The target is a CDP-paratose 2-epimerase from Phycisphaerae, or possibly one domain of it, and the binder is a helical miniprotein of 73 residues.

Target sequence: MLTARARIPRPLSEVFPFFSNARNLAKLTPANMHFTILTEGEIDMKPGAILDYKLKVKGLPVRWRTEITVWEPPHRFADLQAKGPFRQWIHEHRFIDEGDSTLMQDRVRYKVWGGCLVHWLVKRDNAKVFAHRNKVMQELFPPKDARS

Starting binder: DERLFLAAQFAAMYYNYYTNDPDEAERLYDELYRRYRNGSSLDGVREYLRELAEKHPDFREYFEAVLREYLPP

The two are predicted to dock like this:
């Protein structure tokens, strides 16, 4: 199980819509992973929506198909790996309204080929990806200037 | 050895992605480690990846990429 939490200093009404546009997912991924959406056209975010993308991980190409399984704006969505690098990857995203800020919470239930060393490496590497996401979200959604 | 781990992970991932057989992907993962343990070197791992590439010509390029990236001669 992977978990992450991040507090974004903007209201939920500003934060959740960012995730409604699949193009924004590329912004949350480290540039050296070369995240590229393969799905053509508009992606209507709803249960059953499919997102195909590719990225580069440790020098090798990786393809991933994600299916949206839950879409409950502005508080929650979930997705799973329909096809990709894990035996299982089920990701729940929660958004908690804190007034002038939003608490983002992530839970990932996953399975891999291999033992405890593999789980440690997955946990370590995904912690870096979540840290990058939080950094980007803080940059895109900075605290309001009190003098604005 | 991180090279062995990464080679095994990518080999299992590519196999499963193109065949949709996660249990056979796990057996392939375990076989790569067995080949390493038995030979105490990466030579057995390279040999097995070449066997996989020959057996699966439709996606051999991915096993060949694993060999080039993680297990160069």
């Amino acid at each position: 199980m992977l978990t992450a939490r991040a507090r974004i200093p903007r209201p939920l009404s500003e934060v959740f819509p960012f995730f409604s546009n699949a193009r924004n997912l590329a912004k949350l991924t480290p540039a050296n992973m070369h995240f590229t959406i393969l799905t053509e056209g508009e992606i209507d975010m709803k249960p059953g929506a499919i997102l195909d993308y590719k990225l580069k991980v440790k020098g090798l190409p990786v393809r991933w198909r994600t299916e949206i399984t839950v879409w409950e704006p502005p508080h929650r969505f979930a997705d799973l790996q329909a096809k990709g690098p894990f035996r299982q990857w089920i990701h729940e995203h929660r958004f908690i309204d804190e007034g002038d800020s939003t608490l983002m919470q992530d839970r990932v239930r996953y399975k891999v080929w291999g033992g405890c060393l593999v789980h440690w490496l997955v946990k370590r590497d995904n912690a870096k990806v979540f840290a990058h996401r939080n950094k980007v979200m803080q940059e895109l959604f900075p605290p309001k200037d009190a003098r604005s | 050895d991180e090279r062995l781990f990464l080679a095994a992970q990518f080999a299992a991932m590519y196999y499963n992605y193109y065949t949709n057989d996660p249990d056979e992907a796990e057996r392939l993962y375990d076989e790569l480690y067995r080949r390493y343990r038995n030979g105490s070197s990466l030579d057995g791992v390279r040999e097995y990846l070449r066997e996989l590439a020959e057996k699966h010509p439709d996606f051999r390029e991915y096993f060949e990429a694993v060999l080039r990236e993680y297990l160069p001669p």

The site on the target includes a strand region from V57 to R63, a stretch from K83 to R87, a loop carrying W113 and G114, and the helix from V118 to D125. Every structure and binding outcome here comes from computer prediction, with nothing measured. Each mutant is built on the running best and compared with it.

## Positions 6, 9 and 22

What do L6→Y, Q9→A and P22→A do to the starting binder? Predicted binding is about unchanged, so the start remains the running best. In helix 1, Y6 rests on target K58 as leucine did, while A9 gives up glutamine's hydrogen bond to the target W113 backbone and its contact with V118. In helix 2, the backbone hydrogen bond from position 22 switches from target W113 to R87.

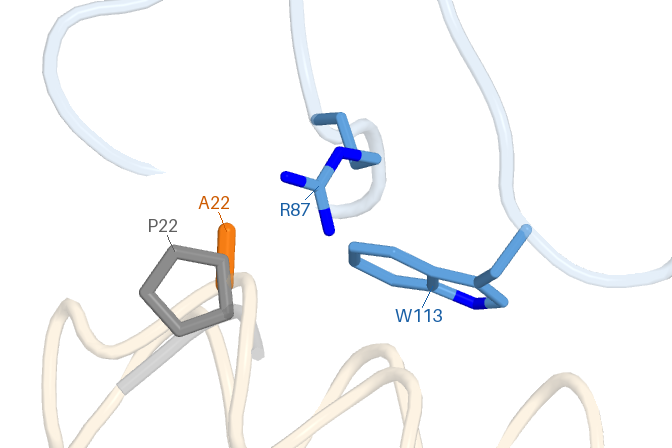
P22→A near target R87 and W113, with the old side chain gray, the new one orange and target residues blue. The close-ups each come from a single predicted structure, whose polar contacts are dashed; the description keeps to bonds found in a majority of the models.

## Positions 13, 23 and 26

How about M13→D, D23→G and E26→D? Predicted binding is sharply reduced, and the binder has no reliable placement. Its M13 lay against target V62 and P85, while D23 and E26 both formed salt bridges with target R87. Putting charge on a nonpolar patch could be costly, as could removing one acid and shortening the other.

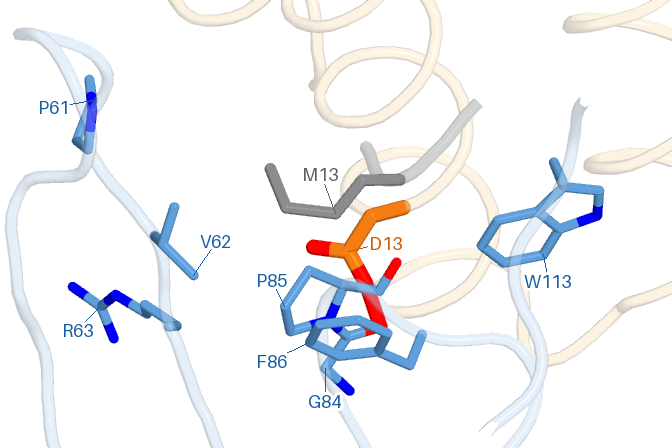
M13→D with target V62, P85 and W113 among the surrounding residues.

## Serine at 13

And M13→S by itself? It is expected to enhance affinity, and becomes the running best. Serine loses target V62 but keeps contact with P85, adding hydrogen bonds to the P85 backbone and to W113. A small hydroxyl seems to suit this spot, where methionine could offer only packing. Along helix 1, binder E2 also gains a salt bridge with target R124.

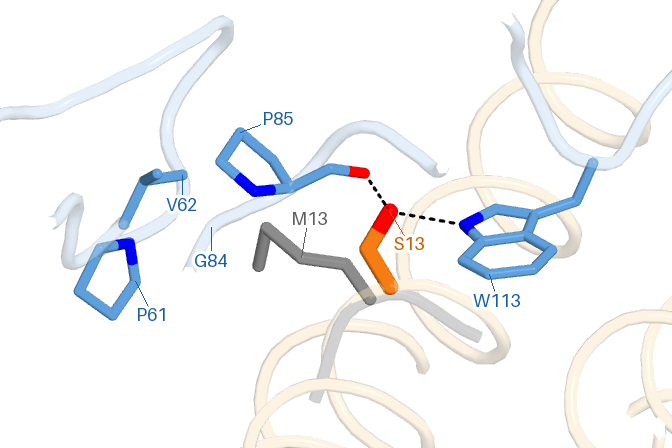
M13→S beside target V62, P85 and W113.

## Serine at 8

What happens with A8→S? It is predicted to be harmful. Neither residue makes lasting contact with the target, so any effect is probably indirect. Contacts around target W113 shift, including loss of its bond to binder S13. Serine also favors a helix less than alanine does, which may matter.

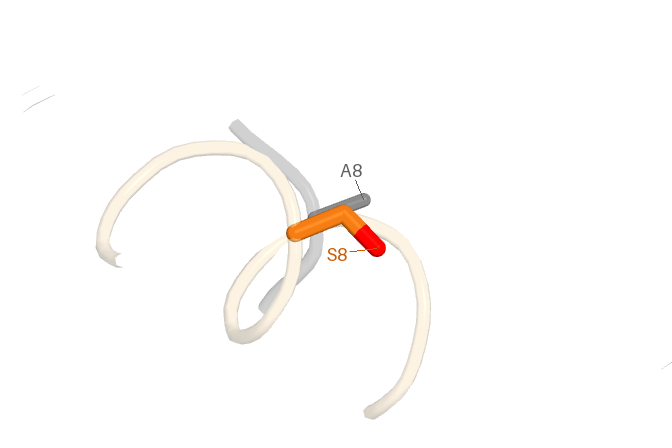
A8→S, with no target residue near enough to draw.

## Positions 6 and 17

What comes of L6→D with Y17→Q? The pair is expected to reduce affinity. Binder D6 forms a salt bridge with target K58, but loses L121 and sits near the like charge of D125. Binder Q17 hydrogen-bonds to the target G84 backbone but loses tyrosine's contact with R63. The new polar bonds may not repay the lost packing.

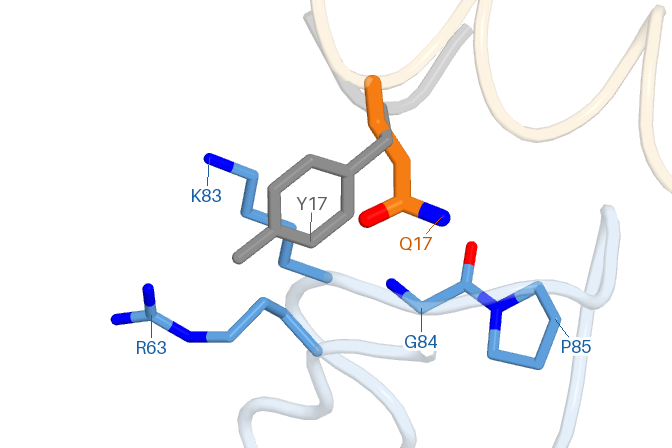
Y17→Q next to target R63, K83, G84 and P85.

## Phenylalanine at 29

Does Y29→F make a difference? Predicted binding is reduced. Both rings lie against target W113 and G114 from helix 2, so their own contacts do not explain the drop. Elsewhere, binder S13 loses its bond to W113.

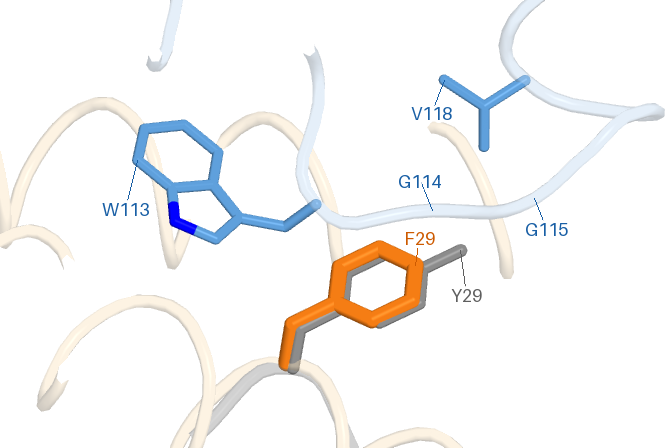
Y29→F by target W113, G114 and V118.

## Positions 12, 17 and 65

What if A12→Y, Y17→Q and A65→F come together? They are predicted to be very harmful, leaving the binding arrangement uncertain. Binder A12 sat against target W113, and A65, in helix 4, only grazed L60. Large rings may crowd these places, though Q17 could share the blame.

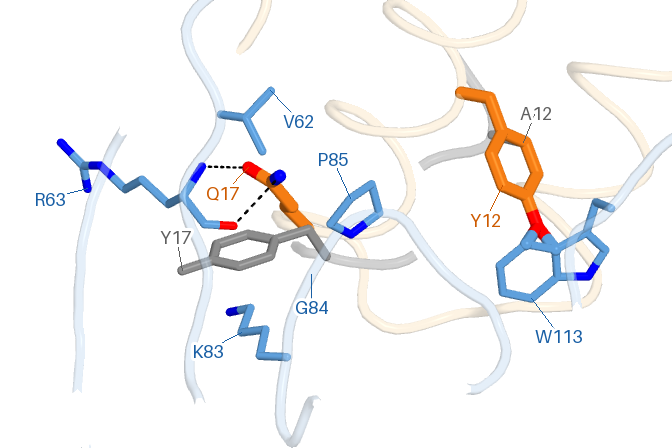
Y17→Q and A12→Y near target R63, K83, G84 and W113.

## Leucine at 70

How does Y70→L fare? It is expected to reduce affinity. Leucine keeps the helix 4 contact with target L60, but loses tyrosine's packing on K58 and hydrogen bond to its backbone. In this setting, nothing seems to make up for that.

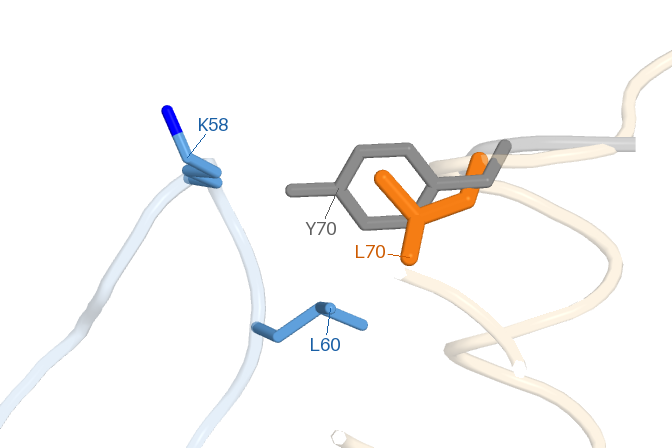
Y70→L alongside target K58 and L60.

## Positions 6, 29 and 65

What about L6→R, Y29→F and A65→L? Predicted binding is improved, making this mutant the running best. Binder R6 keeps contact with target K58 and L121 and adds a salt bridge to D125, despite the nearby positive charges of K58 and R124. Binder F29 now reaches target V118, L65 settles against P61, and E26 gains a hydrogen bond to the G114 backbone.

No one mutation can take the credit. Since Y29→F alone was unfavorable, its partners either outweigh it or change how it fits.

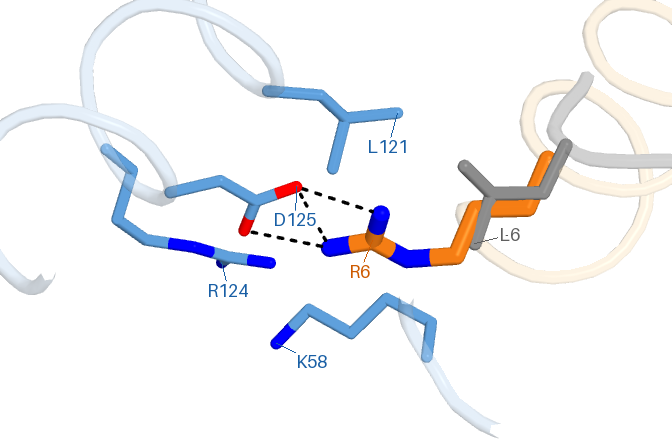
L6→R among target K58, L121, R124 and D125.

## Positions 9 and 69

What follows from Q9→A with E69→K? Predicted binding falls steeply. Binder A9 loses the bond to the target W113 backbone and hardly reaches that residue. Binder K69 only skims target K58, G59 and L60, where glutamate sat against L60. An earlier mutant tolerated Q9→A, which casts suspicion on lysine near positive K58, but the backgrounds differ.

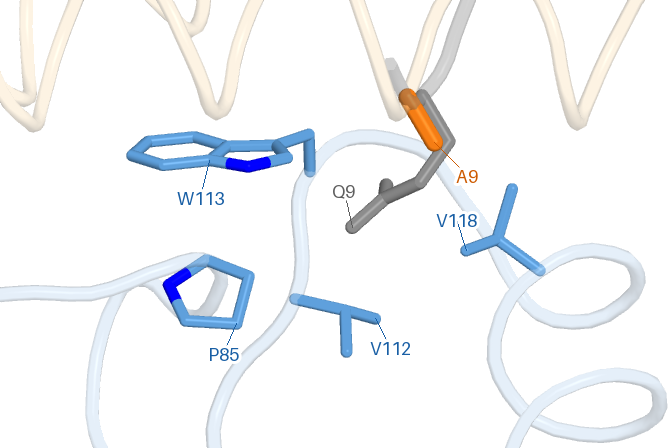
Q9→A near target P85, W113 and V118.

## Positions 25, 29 and 70

Where do A25→S, F29→L and Y70→E lead? They are expected to reduce affinity greatly, and no dependable complex emerges. Binder A25 and F29 both lay against target W113, and Y70 covered L60. Removing two rings and adding polarity plausibly weakens both hydrophobic patches at once.

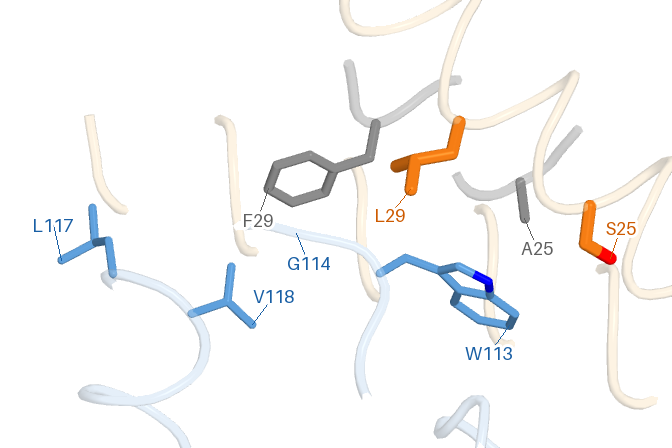
F29→L and A25→S by target W113, G114 and V118.

## Positions 14 and 26

What is the effect of Y14→F and E26→D? Predicted binding is much reduced, with the binder's position unresolved. Phenylalanine lacks the hydroxyl with which binder Y14 can bond to the target P61 backbone. Aspartate may be too short to reach target R87, W113 and G114 as E26 did. Either change could be responsible.

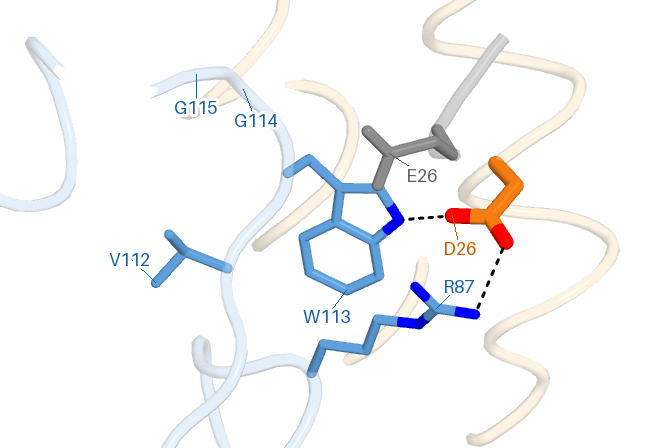
E26→D near target R87, W113 and G114.

## Isoleucine at 9

What does Q9→I do? It is predicted to be harmful. Isoleucine touches target V118, but gives up glutamine's packing and hydrogen bond at W113. Binder N16 gains bonds to the target backbone, while E2 loses L121 and R124. The branched side chain may be shifting how helix 1 sits.

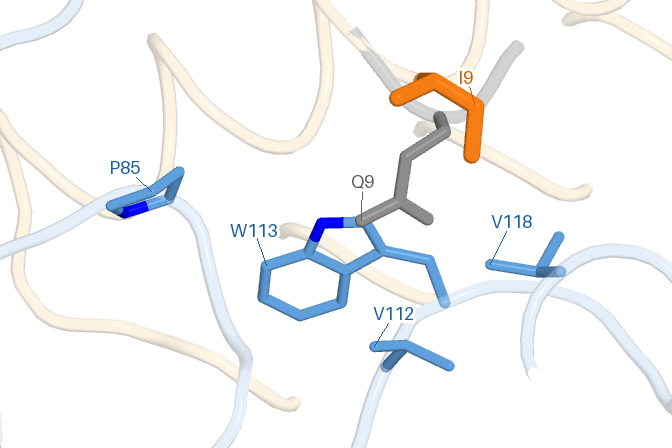
Q9→I with target P85, W113 and V118.

## Positions 9, 13 and 14

How do Q9→Y, S13→D and Y14→F play out? Predicted binding drops a long way, and the modelled placement is unreliable. The original binder residues bonded to the target backbone at W113, P85 and P61, respectively. The replacements probably disrupt that network; aspartate, for instance, cannot normally donate a hydrogen bond as serine does.

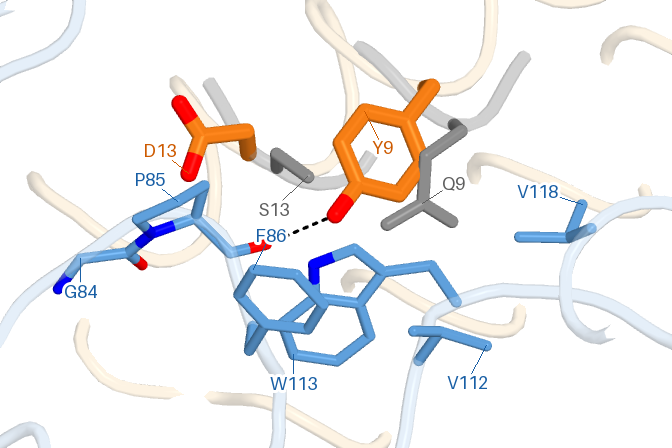
Q9→Y and S13→D near target P85, W113 and V118.

## Positions 13 and 17

What about pairing S13→H with Y17→I? This is predicted to be severely harmful, with no convincing fit to the target. Histidine may be too rigid and bulky for serine's place between target P85 and W113. Isoleucine also lacks the broad ring that binder Y17 laid across target R63, K83 and G84.

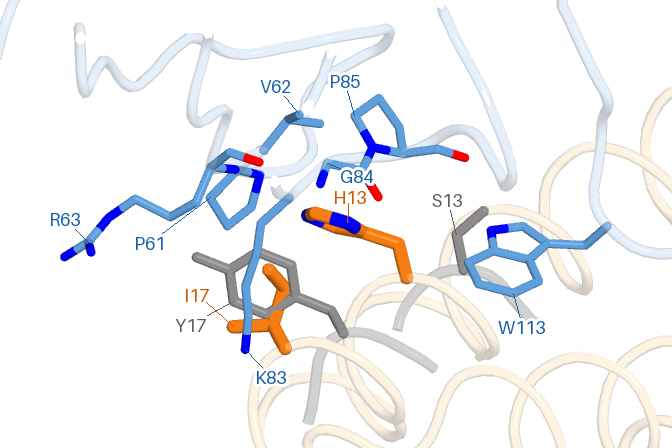
S13→H and Y17→I by target R63, K83, P85 and W113.

## Positions 69 and 70

What happens when E69→I accompanies Y70→L? The pair is expected to enhance affinity, and becomes the running best. Both new side chains sit against target L60, plausibly giving it a more hydrophobic cover. The gain comes even though binder positions 70 and 9 lose their bonds to the target backbone at K58 and W113. Y70→L alone was unfavorable in an earlier background, so its value may depend on neighbors such as I69 and L65.

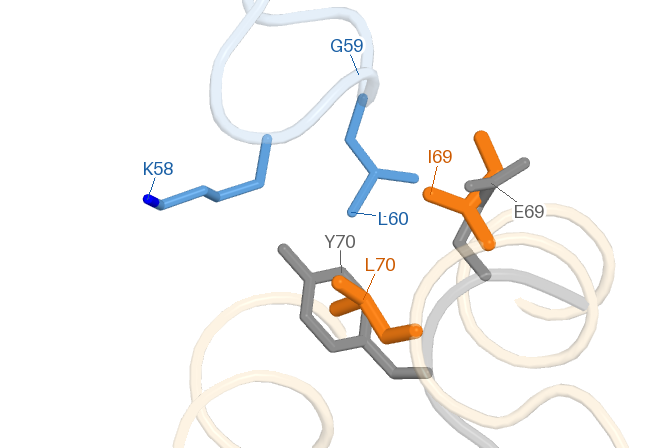
Y70→L and E69→I beside target K58, G59 and L60.

## Positions 14, 29 and 33

How do Y14→W, F29→Y and Y33→L perform? Predicted binding is greatly reduced. Binder W14 still bonds to the target P61 backbone and Y29 keeps phenylalanine's partners, but L33 no longer reaches target L117. The backbone bonds from binder S13 to target P85 and from E26 to G114 also disappear. These losses may add up, though no single cause is isolated.

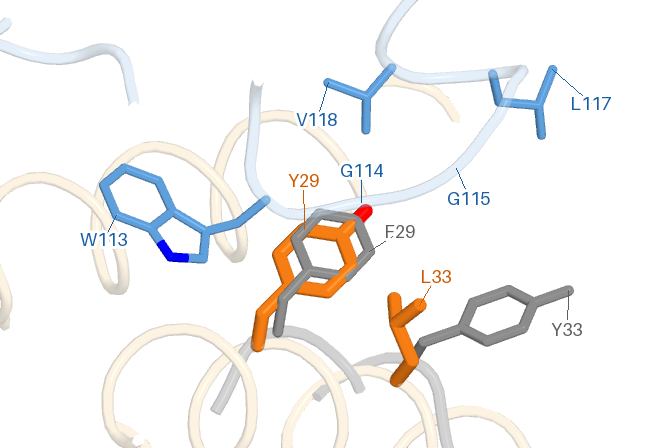
F29→Y and Y33→L near target W113, L117 and V118.

## What this target wants

The overall best design carries L6→R, M13→S, Y29→F, A65→L, E69→I and Y70→L. Its predicted binding is greatly improved over the start, and its interface is modelled with confidence.

Final binder: DERLFRAAQFAASYYNYYTNDPDEAERLFDELYRRYRNGSSLDGVREYLRELAEKHPDFREYFELVLRILLPP

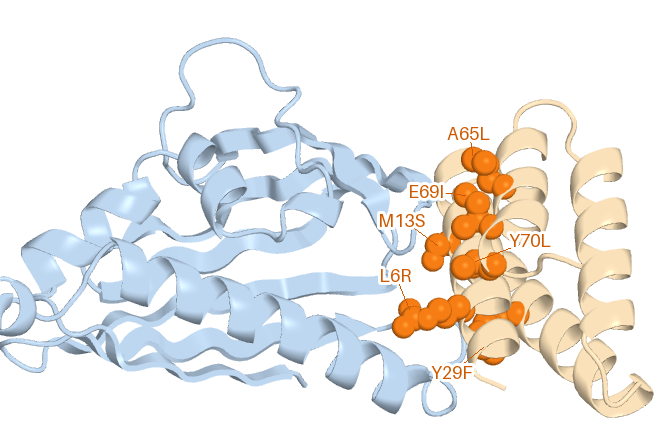
The final complex, with the target pale blue, the binder pale orange and side chains that differ from the start as orange spheres.

The predictions favor a small hydroxyl at binder position 13, bonding to the target P85 backbone. This is the only gain traced to a single mutation. They also favor close packing around target W113, supplied by small residues at binder 12 and 25 and a ring at 29, with Y33 reaching L117 nearby.

Target L60 and P61 appear to suit hydrophobic partners, here binder F10, Y62, L65, I69 and L70. The best design keeps tyrosine at 14 for the target P61 backbone and at 17 for the R63, K83 and G84 surface. Its charges pair up too: binder E2 with target R124, R6 with D125, and D23 and E26 with R87.

In the running best of the time, serine at 8 and isoleucine at 9 are each predicted to be harmful on their own. Aspartate or histidine at 13, aspartate at 26, lysine at 69 and replacements for Y14 or Y17 also look best avoided, although they appear only in combinations. F29 and L70 are favored only alongside other mutations, so each needs to be judged with its neighbors.